Reshaping an antibody Fv against a phage head-tail adaptor

The target, a phage head-tail adaptor from Alphaproteobacteria: MALLDIDAGRLTARLVLERPGAVEDGQGGAATGFVELARVWALVEPRSFAEEEKGPGLVATVTHHVTVRARGDLVAGQRFRKGARVFDILAVRDPDETGRFQLALCREVTG

The starting Fv: VH: QVQLQESGPGLVKPSQTLSLTCSFSGFSINAEGIESGWIRQPSGKGLEWLAYIDQEGDTVYNPSLKSRLTISKDTSKNQVSLKITSVTAADTAVYFCARQYDNTADYWGQGTLVTVSS VL: DIQMTQSTSSLSASVGDRVTITCRASQRISINLAWYQQKPGKAVKLLIYYASNLQSGVPSRFSGSGSGTDYTLTISSLQQEDFATYFCQQIFTYPLTFGQGTKLEIK

Predicted starting complex, target first:
Amino acid sequence: MALLDIDAGRLTARLVLERPGAVEDGQGGAATGFVELARVWALVEPRSFAEEEKGPGLVATVTHHVTVRARGDLVAGQRFRKGARVFDILAVRDPDETGRFQLALCREVTG
Amino acid sequence: QVQLQESGPGLVKPSQTLSLTCSFSGFSINAEGIESGWIRQPSGKGLEWLAYIDQEGDTVYNPSLKSRLTISKDTSKNQVSLKITSVTAADTAVYFCARQYDNTADYWGQGTLVTVSS
Amino acid sequence: DIQMTQSTSSLSASVGDRVTITCRASQRISINLAWYQQKPGKAVKLLIYYASNLQSGVPSRFSGSGSGTDYTLTISSLQQEDFATYFCQQIFTYPLTFGQGTKLEIK
């Protein structure tokens, strides 16, 4: 079996999931920003470029694999945050083809 | 064994800042996966989730109140505090502190009534 | 925000009855739902998490079920101490909103 064998007990990091959304800019309008959705348990795994998928739409900037329990609302364009660390979600996969988990291919934003 | 105790002013005048403190015992507010925070209940109304702070000091606020809320913690005293600025009569409520684990409030304090009145 | 609706604000039943309390979410919440018991002047008590998991120390006469948008709390044989107000809460996305409550009156 080539798929990662995932146990929920390995989801030991506590992350904030955020989506793009309108944020008040103090001028009566809305600015682009991020809105917190929930805190989730995750497995956060650093990756090298050599392990990056070469499929359509993926870029050579994946830095982390983030595995969470499956959510109906987890999509590319969202991000995870842990304190000052931010992980942009580039793509979402079913890592073991069971529908129980989702693997987010992430790029950590460097400040 | 786990206990949560709210402390608040009872009466606050409109436009002032409401300050609340929760003392926790039986666990550390810095325990992994533990979040600490506040829920309120206006008289005759439902519960309203306000704000939580995690073990690393990371905060989440109810967006409808975010501009007026500040949550903070004092690790040495095992305490969490909430401030609400520019209060009005709509902020009159029973305020509960709560421990949150895995997004559920598994322990609550008994609540403290805060009345906003001239 | 996800709106949580408890269609019944007050419910009367007798000791020994089977009681169900319903909760509906304005969108799918994938079993991310908790149930709480509130008695006047007392700390609120968690009963059920993730729709169906019984919290430690809660009597086995309490159970939860549901999926998608529709959830129920069931008390299989009502006791005198079960007089309380019951709230659901979605635990899926912030803000973690509550239903307005269902007051259970004994007799």

The site on the target was rich in positive charge, with Arg14, Arg39, Arg69 and Lys82 on strands and Arg71 in a loop. It also included the aromatic Trp41, the acidic Glu36 and Asp73, and a helical stretch at Ala8 and Gly9.

All structures and binding outcomes described here were computed, and none was measured. Residues are numbered sequentially along each chain, and those of the antibody are marked heavy or light. Each mutant was built on the best design so far, called the parent.

Mutant 1 combined heavy E35N + heavy N103S + light Y94I. Heavy Glu35 in CDR-H1 formed salt bridges with target Arg14 and Arg39, heavy Asn103 in CDR-H3 hydrogen-bonded to both, and light Tyr94 in CDR-L3 lay along target Glu36 to Arg39. Placed in the parent, these replacements were predicted to be unfavorable to binding and were dropped. No reliable pose emerged, but losing several polar partners of the arginines was a plausible cause.

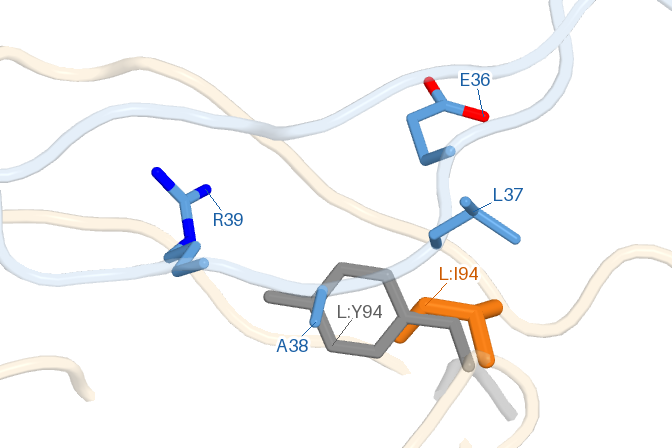
Light Y94I overlaid on the parent's pose near target Glu36 to Arg39, with the old side chain gray, the new one orange and the target's residues blue. In every panel, a dashed line is a polar contact in that particular model; the discussion ignores those that don't recur across predictions.

Mutant 2 carried heavy E35W + heavy N103Y, putting aromatic rings in place of the same two heavy-chain partners of target Arg14 and Arg39. The computed verdict was a binder likely looser than the parent, which stayed. The complex could not be modelled with confidence. Bulky, uncharged rings may have been poor substitutes for an acid and a small amide beside arginine.

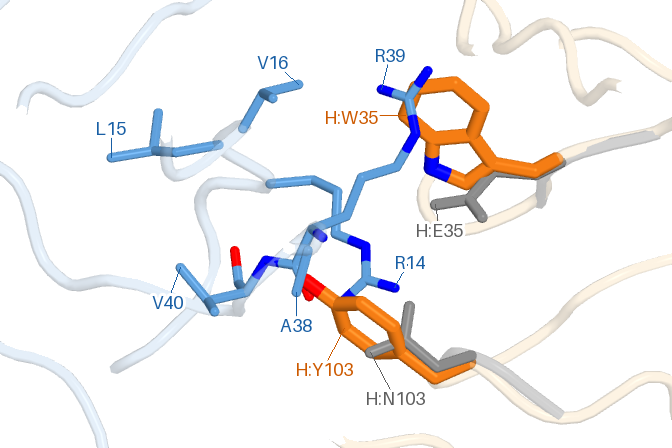
Heavy E35W + heavy N103Y overlaid on the parent's pose near target Arg14, Ala38 and Arg39.

Mutant 3 altered CDR-H1 with heavy E32P + heavy G33L. Heavy Glu32 only grazed target Thr12 and Trp41, and heavy Gly33 brushed that same tryptophan. In comparison to the parent, the mutant showed a predicted gain in affinity, and it became the new parent. The proline rested on target Thr12 and the leucine on target Gly9 and Trp41. The pose shifted, bringing heavy Glu35 and Gln55 against the tryptophan while heavy Glu35 lost its bridge to target Arg39. Better nonpolar packing probably outweighed that loss.

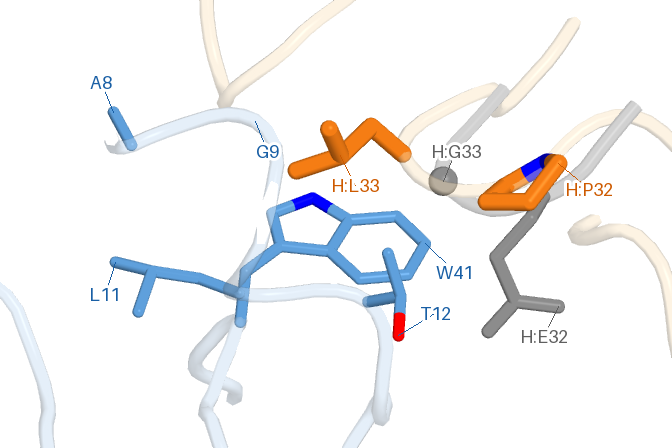
Heavy E32P + heavy G33L near target Gly9, Thr12 and Trp41, with the old binder overlaid on the new pose.

Mutant 4 made the single replacement heavy N103D, at an asparagine that hydrogen-bonded to target Arg14. It strengthened predicted binding and was carried forward. The aspartate formed a salt bridge with the same arginine, although heavy Val60 lost its packing against target Arg39. Because asparagine and aspartate are nearly the same shape, the added negative charge was the likely source of the gain.

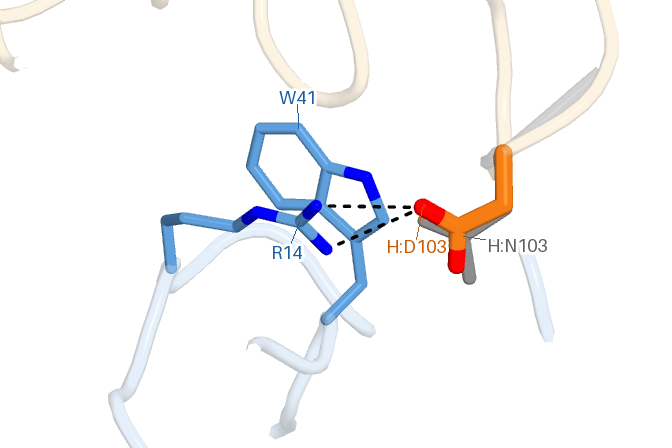
Heavy N103D beside target Arg14 and Trp41.

Mutant 5 combined heavy D102Y + heavy D103M + light Y94S. In this parent, heavy Asp102 and Asp103 in CDR-H3 paired with target Arg69 and Arg14 respectively, while light Tyr94 hydrogen-bonded to target Arg14 and leaned on Arg39. The set appeared strongly unfavorable to modelled binding and was discarded. There was no dependable pose, but neither new heavy-chain residue could form a salt bridge, which may explain much of the drop.

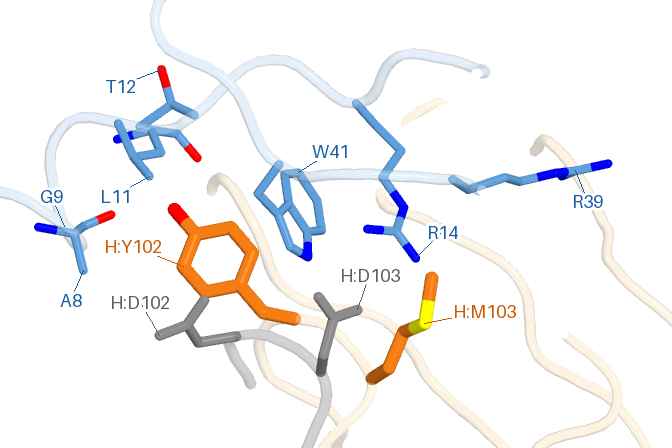
Heavy D102Y + heavy D103M overlaid on the parent's pose near target Arg14, Arg39 and Trp41.

Mutant 6 carried heavy L33S + heavy D102W + light F92R. Heavy Leu33 covered target Gly9 and Trp41, and heavy Asp102 bridged to target Arg69. Light Phe92 in CDR-L3 lay against target Arg71 and Asp73, its backbone hydrogen-bonded to the arginine. The prediction was a much looser binder, so the parent stood. The new contacts were uncertain. Lost packing, a lost acid and a positive charge introduced near target Arg71 could each have contributed.

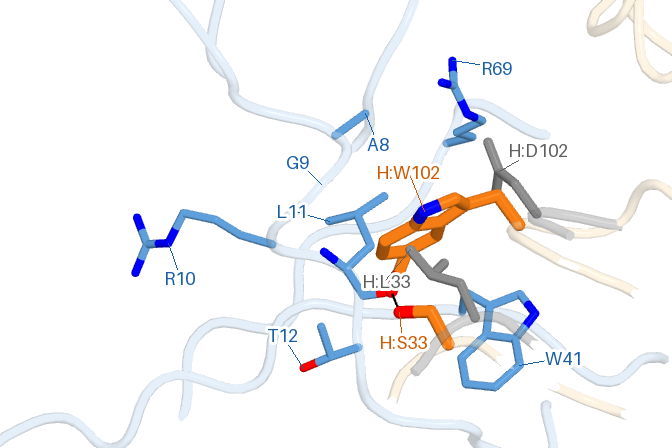
Heavy L33S + heavy D102W near target Gly9, Trp41 and Arg69.

Mutant 7 combined heavy L33G + heavy D54S + light N53D. Heavy Leu33 sat against target Gly9 and Trp41, heavy Asp54 in CDR-H2 just reached target Arg14, and light Asn53 in CDR-L2 had no lasting contact. Compared with the parent, the mutant showed a large loss of predicted affinity and was set aside. No trustworthy pose was found. Removing the leucine's packing was a reasonable suspect, though its effect was not isolated.

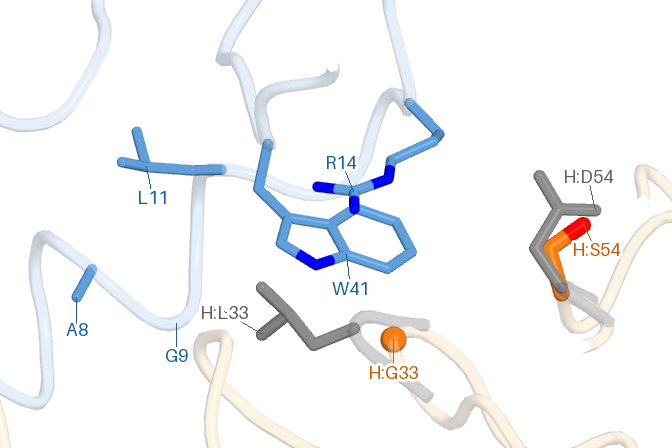
Heavy L33G + heavy D54S overlaid on the parent's pose near target Gly9, Arg14 and Trp41.

Mutant 8 introduced heavy G57D at a CDR-H2 glycine that made no consistent contact with the target. It left predicted binding essentially unchanged and was not kept. The aspartate found no partner either, suggesting that negative charge did little for this basic site unless it could reach a positive group.

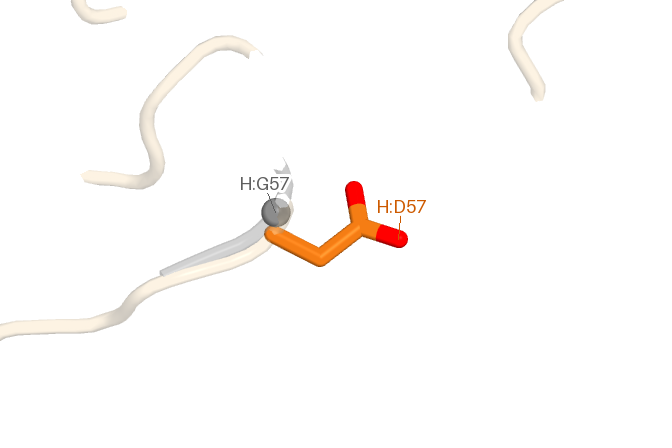
Heavy G57D, with no target residue near enough to be drawn.

Mutant 9 paired heavy Q55R + heavy D103G. Heavy Gln55 in CDR-H2 rested on target Trp41, and heavy Asp103 bridged to target Arg14. In the model, the pair seemed highly unfavorable to binding, and the parent was retained. The new arginine hydrogen-bonded to the backbone of target Thr12, while the glycine merely skimmed target Trp41. That bond probably could not repay the lost salt bridge and packing.

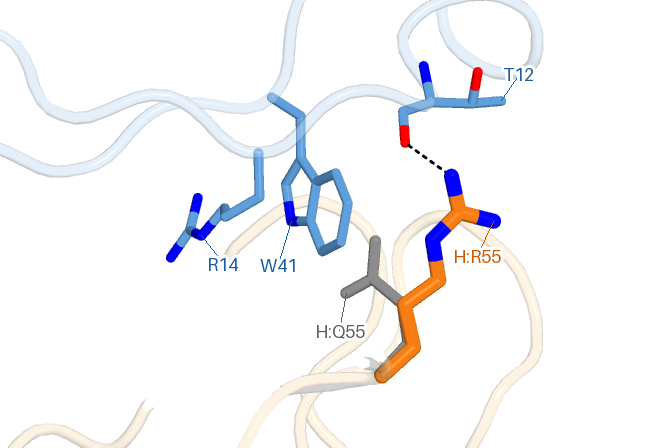
Heavy Q55R beside target Thr12, Arg14 and Trp41.

Mutant 10 carried heavy E35W + heavy Q55M + heavy D102F. The two acids formed salt bridges with target Arg14 and Arg69 respectively, and the glutamine lay against target Trp41. This binder was computed to be far looser than the parent and went no further. Its pose was unresolved, but hydrophobic side chains would presumably have left both arginines short of charged partners.

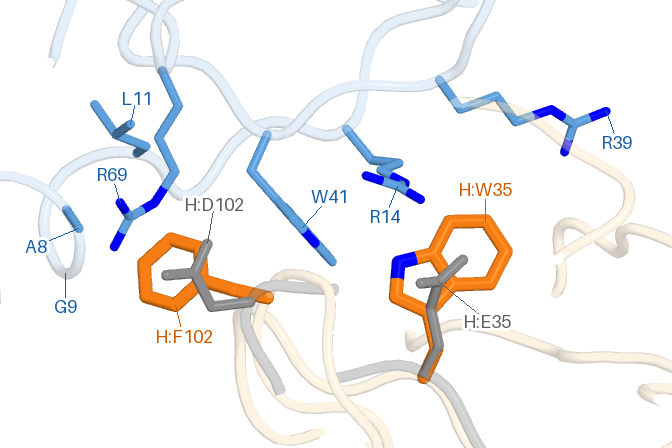
Heavy E35W + heavy D102F overlaid on the parent's pose near target Arg14, Trp41 and Arg69.

Mutant 11 paired heavy Q55D + light N32L. Heavy Gln55 touched target Trp41, and light Asn32 in CDR-L1 made glancing contact with target Ala70. Relative to the parent, predicted affinity fell steeply, and the pair was rejected. With no reliable structure, the cause remained open. A carboxylate may have been costly to bury against tryptophan, or the light-chain position may have preferred a polar residue.

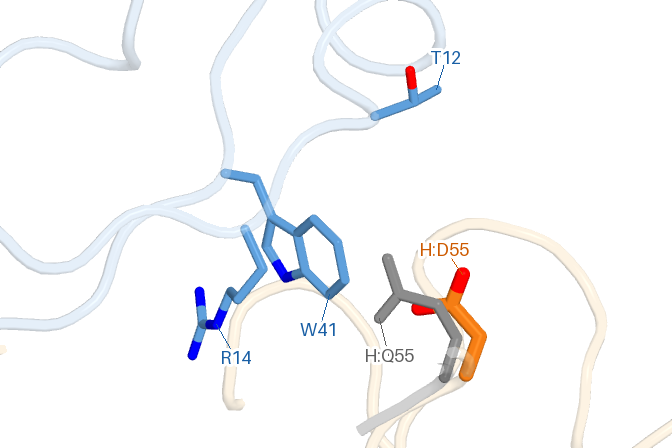
Heavy Q55D overlaid on the parent's pose near target Thr12, Arg14 and Trp41.

Mutant 12 combined light S30A + light N32H + light L96Y. In CDR-L1, light Ser30 lay against target Arg71 and hydrogen-bonded to the backbone of target Gly72, while light Asn32 grazed target Ala70. Light Leu96 in CDR-L3 had no stable contact. The replacements strengthened modelled binding, and all three entered the parent. The alanine kept the packing without the hydrogen bond, the histidine brushed target Ala70 and Arg71, and the tyrosine just reached target Arg14 and Arg39. Such faint new contacts did not clearly explain the gain.

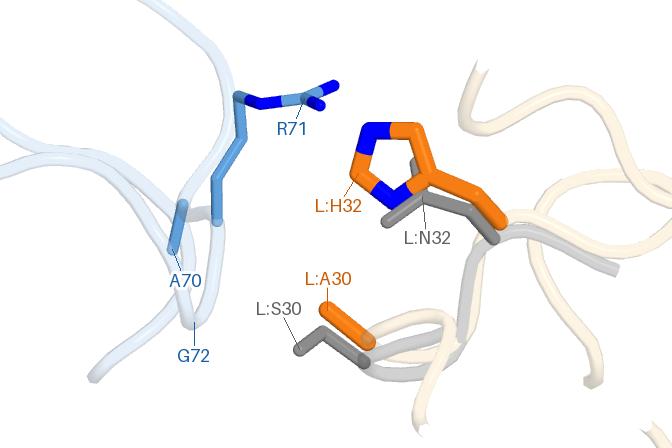
Light S30A + light N32H beside target Ala70, Arg71 and Gly72.

Mutant 13 made the single replacement light Y96S, shortening the tyrosine that lightly touched target Arg14 and Arg39. It appeared unfavorable to predicted binding, so the tyrosine stayed. Serine made no persistent contact. The larger ring may have helped by filling space and carrying a hydroxyl toward the arginines.

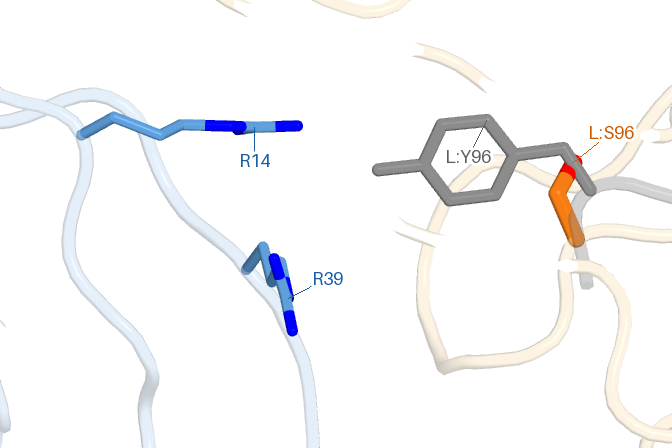
Light Y96S near target Arg14 and Arg39.

Mutant 14 combined heavy S36V + light T93A + light Y94E. Heavy Ser36 in CDR-H1 had no steady hold on the target, and by now neither did light Tyr94. Light Thr93 skimmed target Leu37, Ala38 and Arg71. The computed result was a binder likely tighter than the parent, which it replaced. The valine and alanine contacted little or nothing, but the glutamate bridged to target Arg14, packed against target Arg39 and hydrogen-bonded to its backbone. Light Tyr96 also gained a hydrogen bond to target Arg14. Together these plausibly outweighed the like charge of nearby target Glu36 and the contacts lost by heavy Gln55 and Thr59, though no replacement was tested alone.

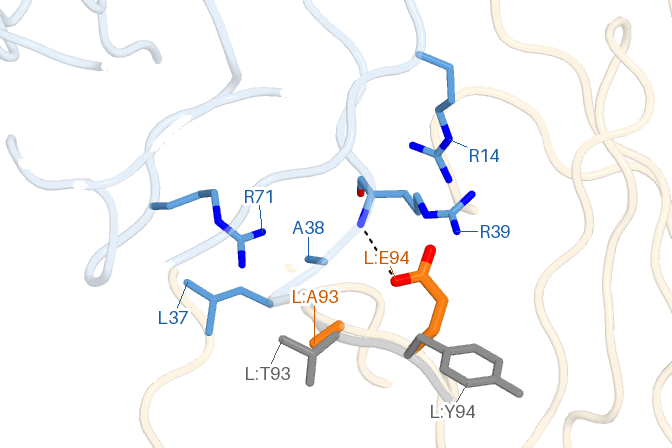
Light T93A + light Y94E near target Arg14, Leu37, Ala38 and Arg39.

Mutant 15 introduced light H32L, where the histidine made glancing contact with target Arg69, Ala70 and Arg71. In comparison to the parent, it showed a predicted loss of affinity and was dropped. Leucine still brushed target Ala70 and Arg71 but no longer Arg69, and heavy Leu33 lost its packing against target Gly9. A polar side chain probably suited this arginine-lined edge better, in keeping with mutant 11.

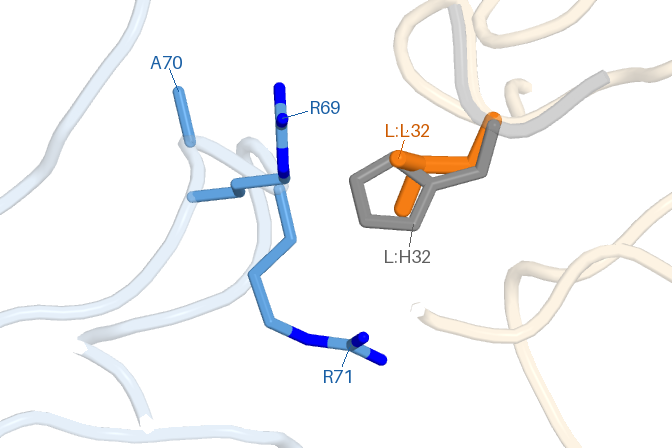
Light H32L beside target Arg69, Ala70 and Arg71.

Mutant 16 paired heavy L33R + light E94Q. The leucine covered target Gly9 and Trp41, and the glutamate engaged target Arg14 and Arg39. The pair left predicted binding about the same, so the parent remained. Heavy Arg33 kept the packing, extended it to target Leu11 and Thr12, and hydrogen-bonded to the target backbone at Ala8 and Leu11, but sat near the like charge of target Arg69. Light Gln94 held on to target Arg39, while both it and light Tyr96 lost their bonds to target Arg14. Gains and losses may have cancelled.

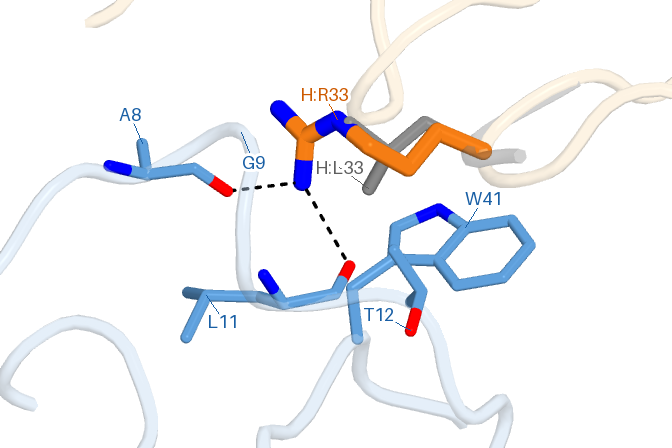
Heavy L33R beside target Ala8, Gly9, Leu11, Thr12 and Trp41.

The best design overall was mutant 14, which was predicted to bind far better than the start and had a confidently modelled interface. It had accumulated heavy E32P + G33L + S36V + N103D and light S30A + N32H + T93A + Y94E + L96Y.

Its sequence: VH: QVQLQESGPGLVKPSQTLSLTCSFSGFSINAPLIEVGWIRQPSGKGLEWLAYIDQEGDTVYNPSLKSRLTISKDTSKNQVSLKITSVTAADTAVYFCARQYDDTADYWGQGTLVTVSS VL: DIQMTQSTSSLSASVGDRVTITCRASQRIAIHLAWYQQKPGKAVKLLIYYASNLQSGVPSRFSGSGSGTDYTLTISSLQQEDFATYFCQQIFAEPYTFGQGTKLEIK

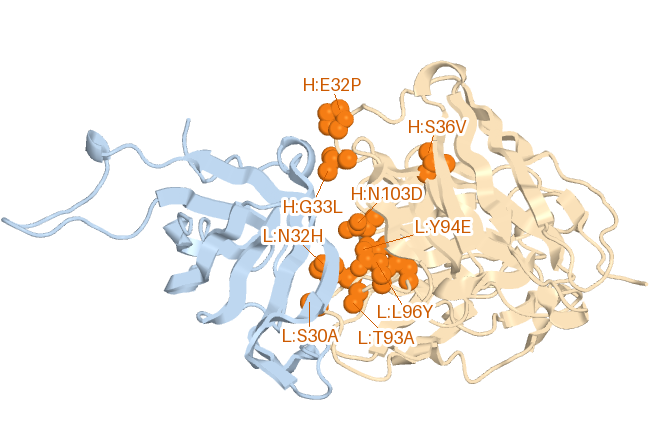
The whole final complex, with the target pale blue, the binder pale orange and the side chains that differ from the start as orange spheres.

The predictions favored acids placed within reach of the target's basic residues. Target Arg14 was the hub, bridged by heavy Glu35, heavy Asp103 and light Glu94 and hydrogen-bonded by heavy Tyr52 and light Tyr96. Heavy Asp102 paired with target Arg69, and heavy Glu56 with target Lys82. Single replacements gave the clearest support to aspartate at heavy 103, tyrosine over serine at light 96, and histidine over leucine at light 32.

Around those charges, the models favored close packing: heavy Pro32 on target Thr12, a sizeable side chain at heavy 33 over target Gly9 and Trp41, and light Ala30 and Phe92 against target Arg71. An acid with no partner in reach brought no predicted benefit. Above all, the predictions argued against trading the arginine-binding acids at heavy 35, 102 and 103 for aromatic, hydrophobic or very small residues, since every combination that did so fared worse.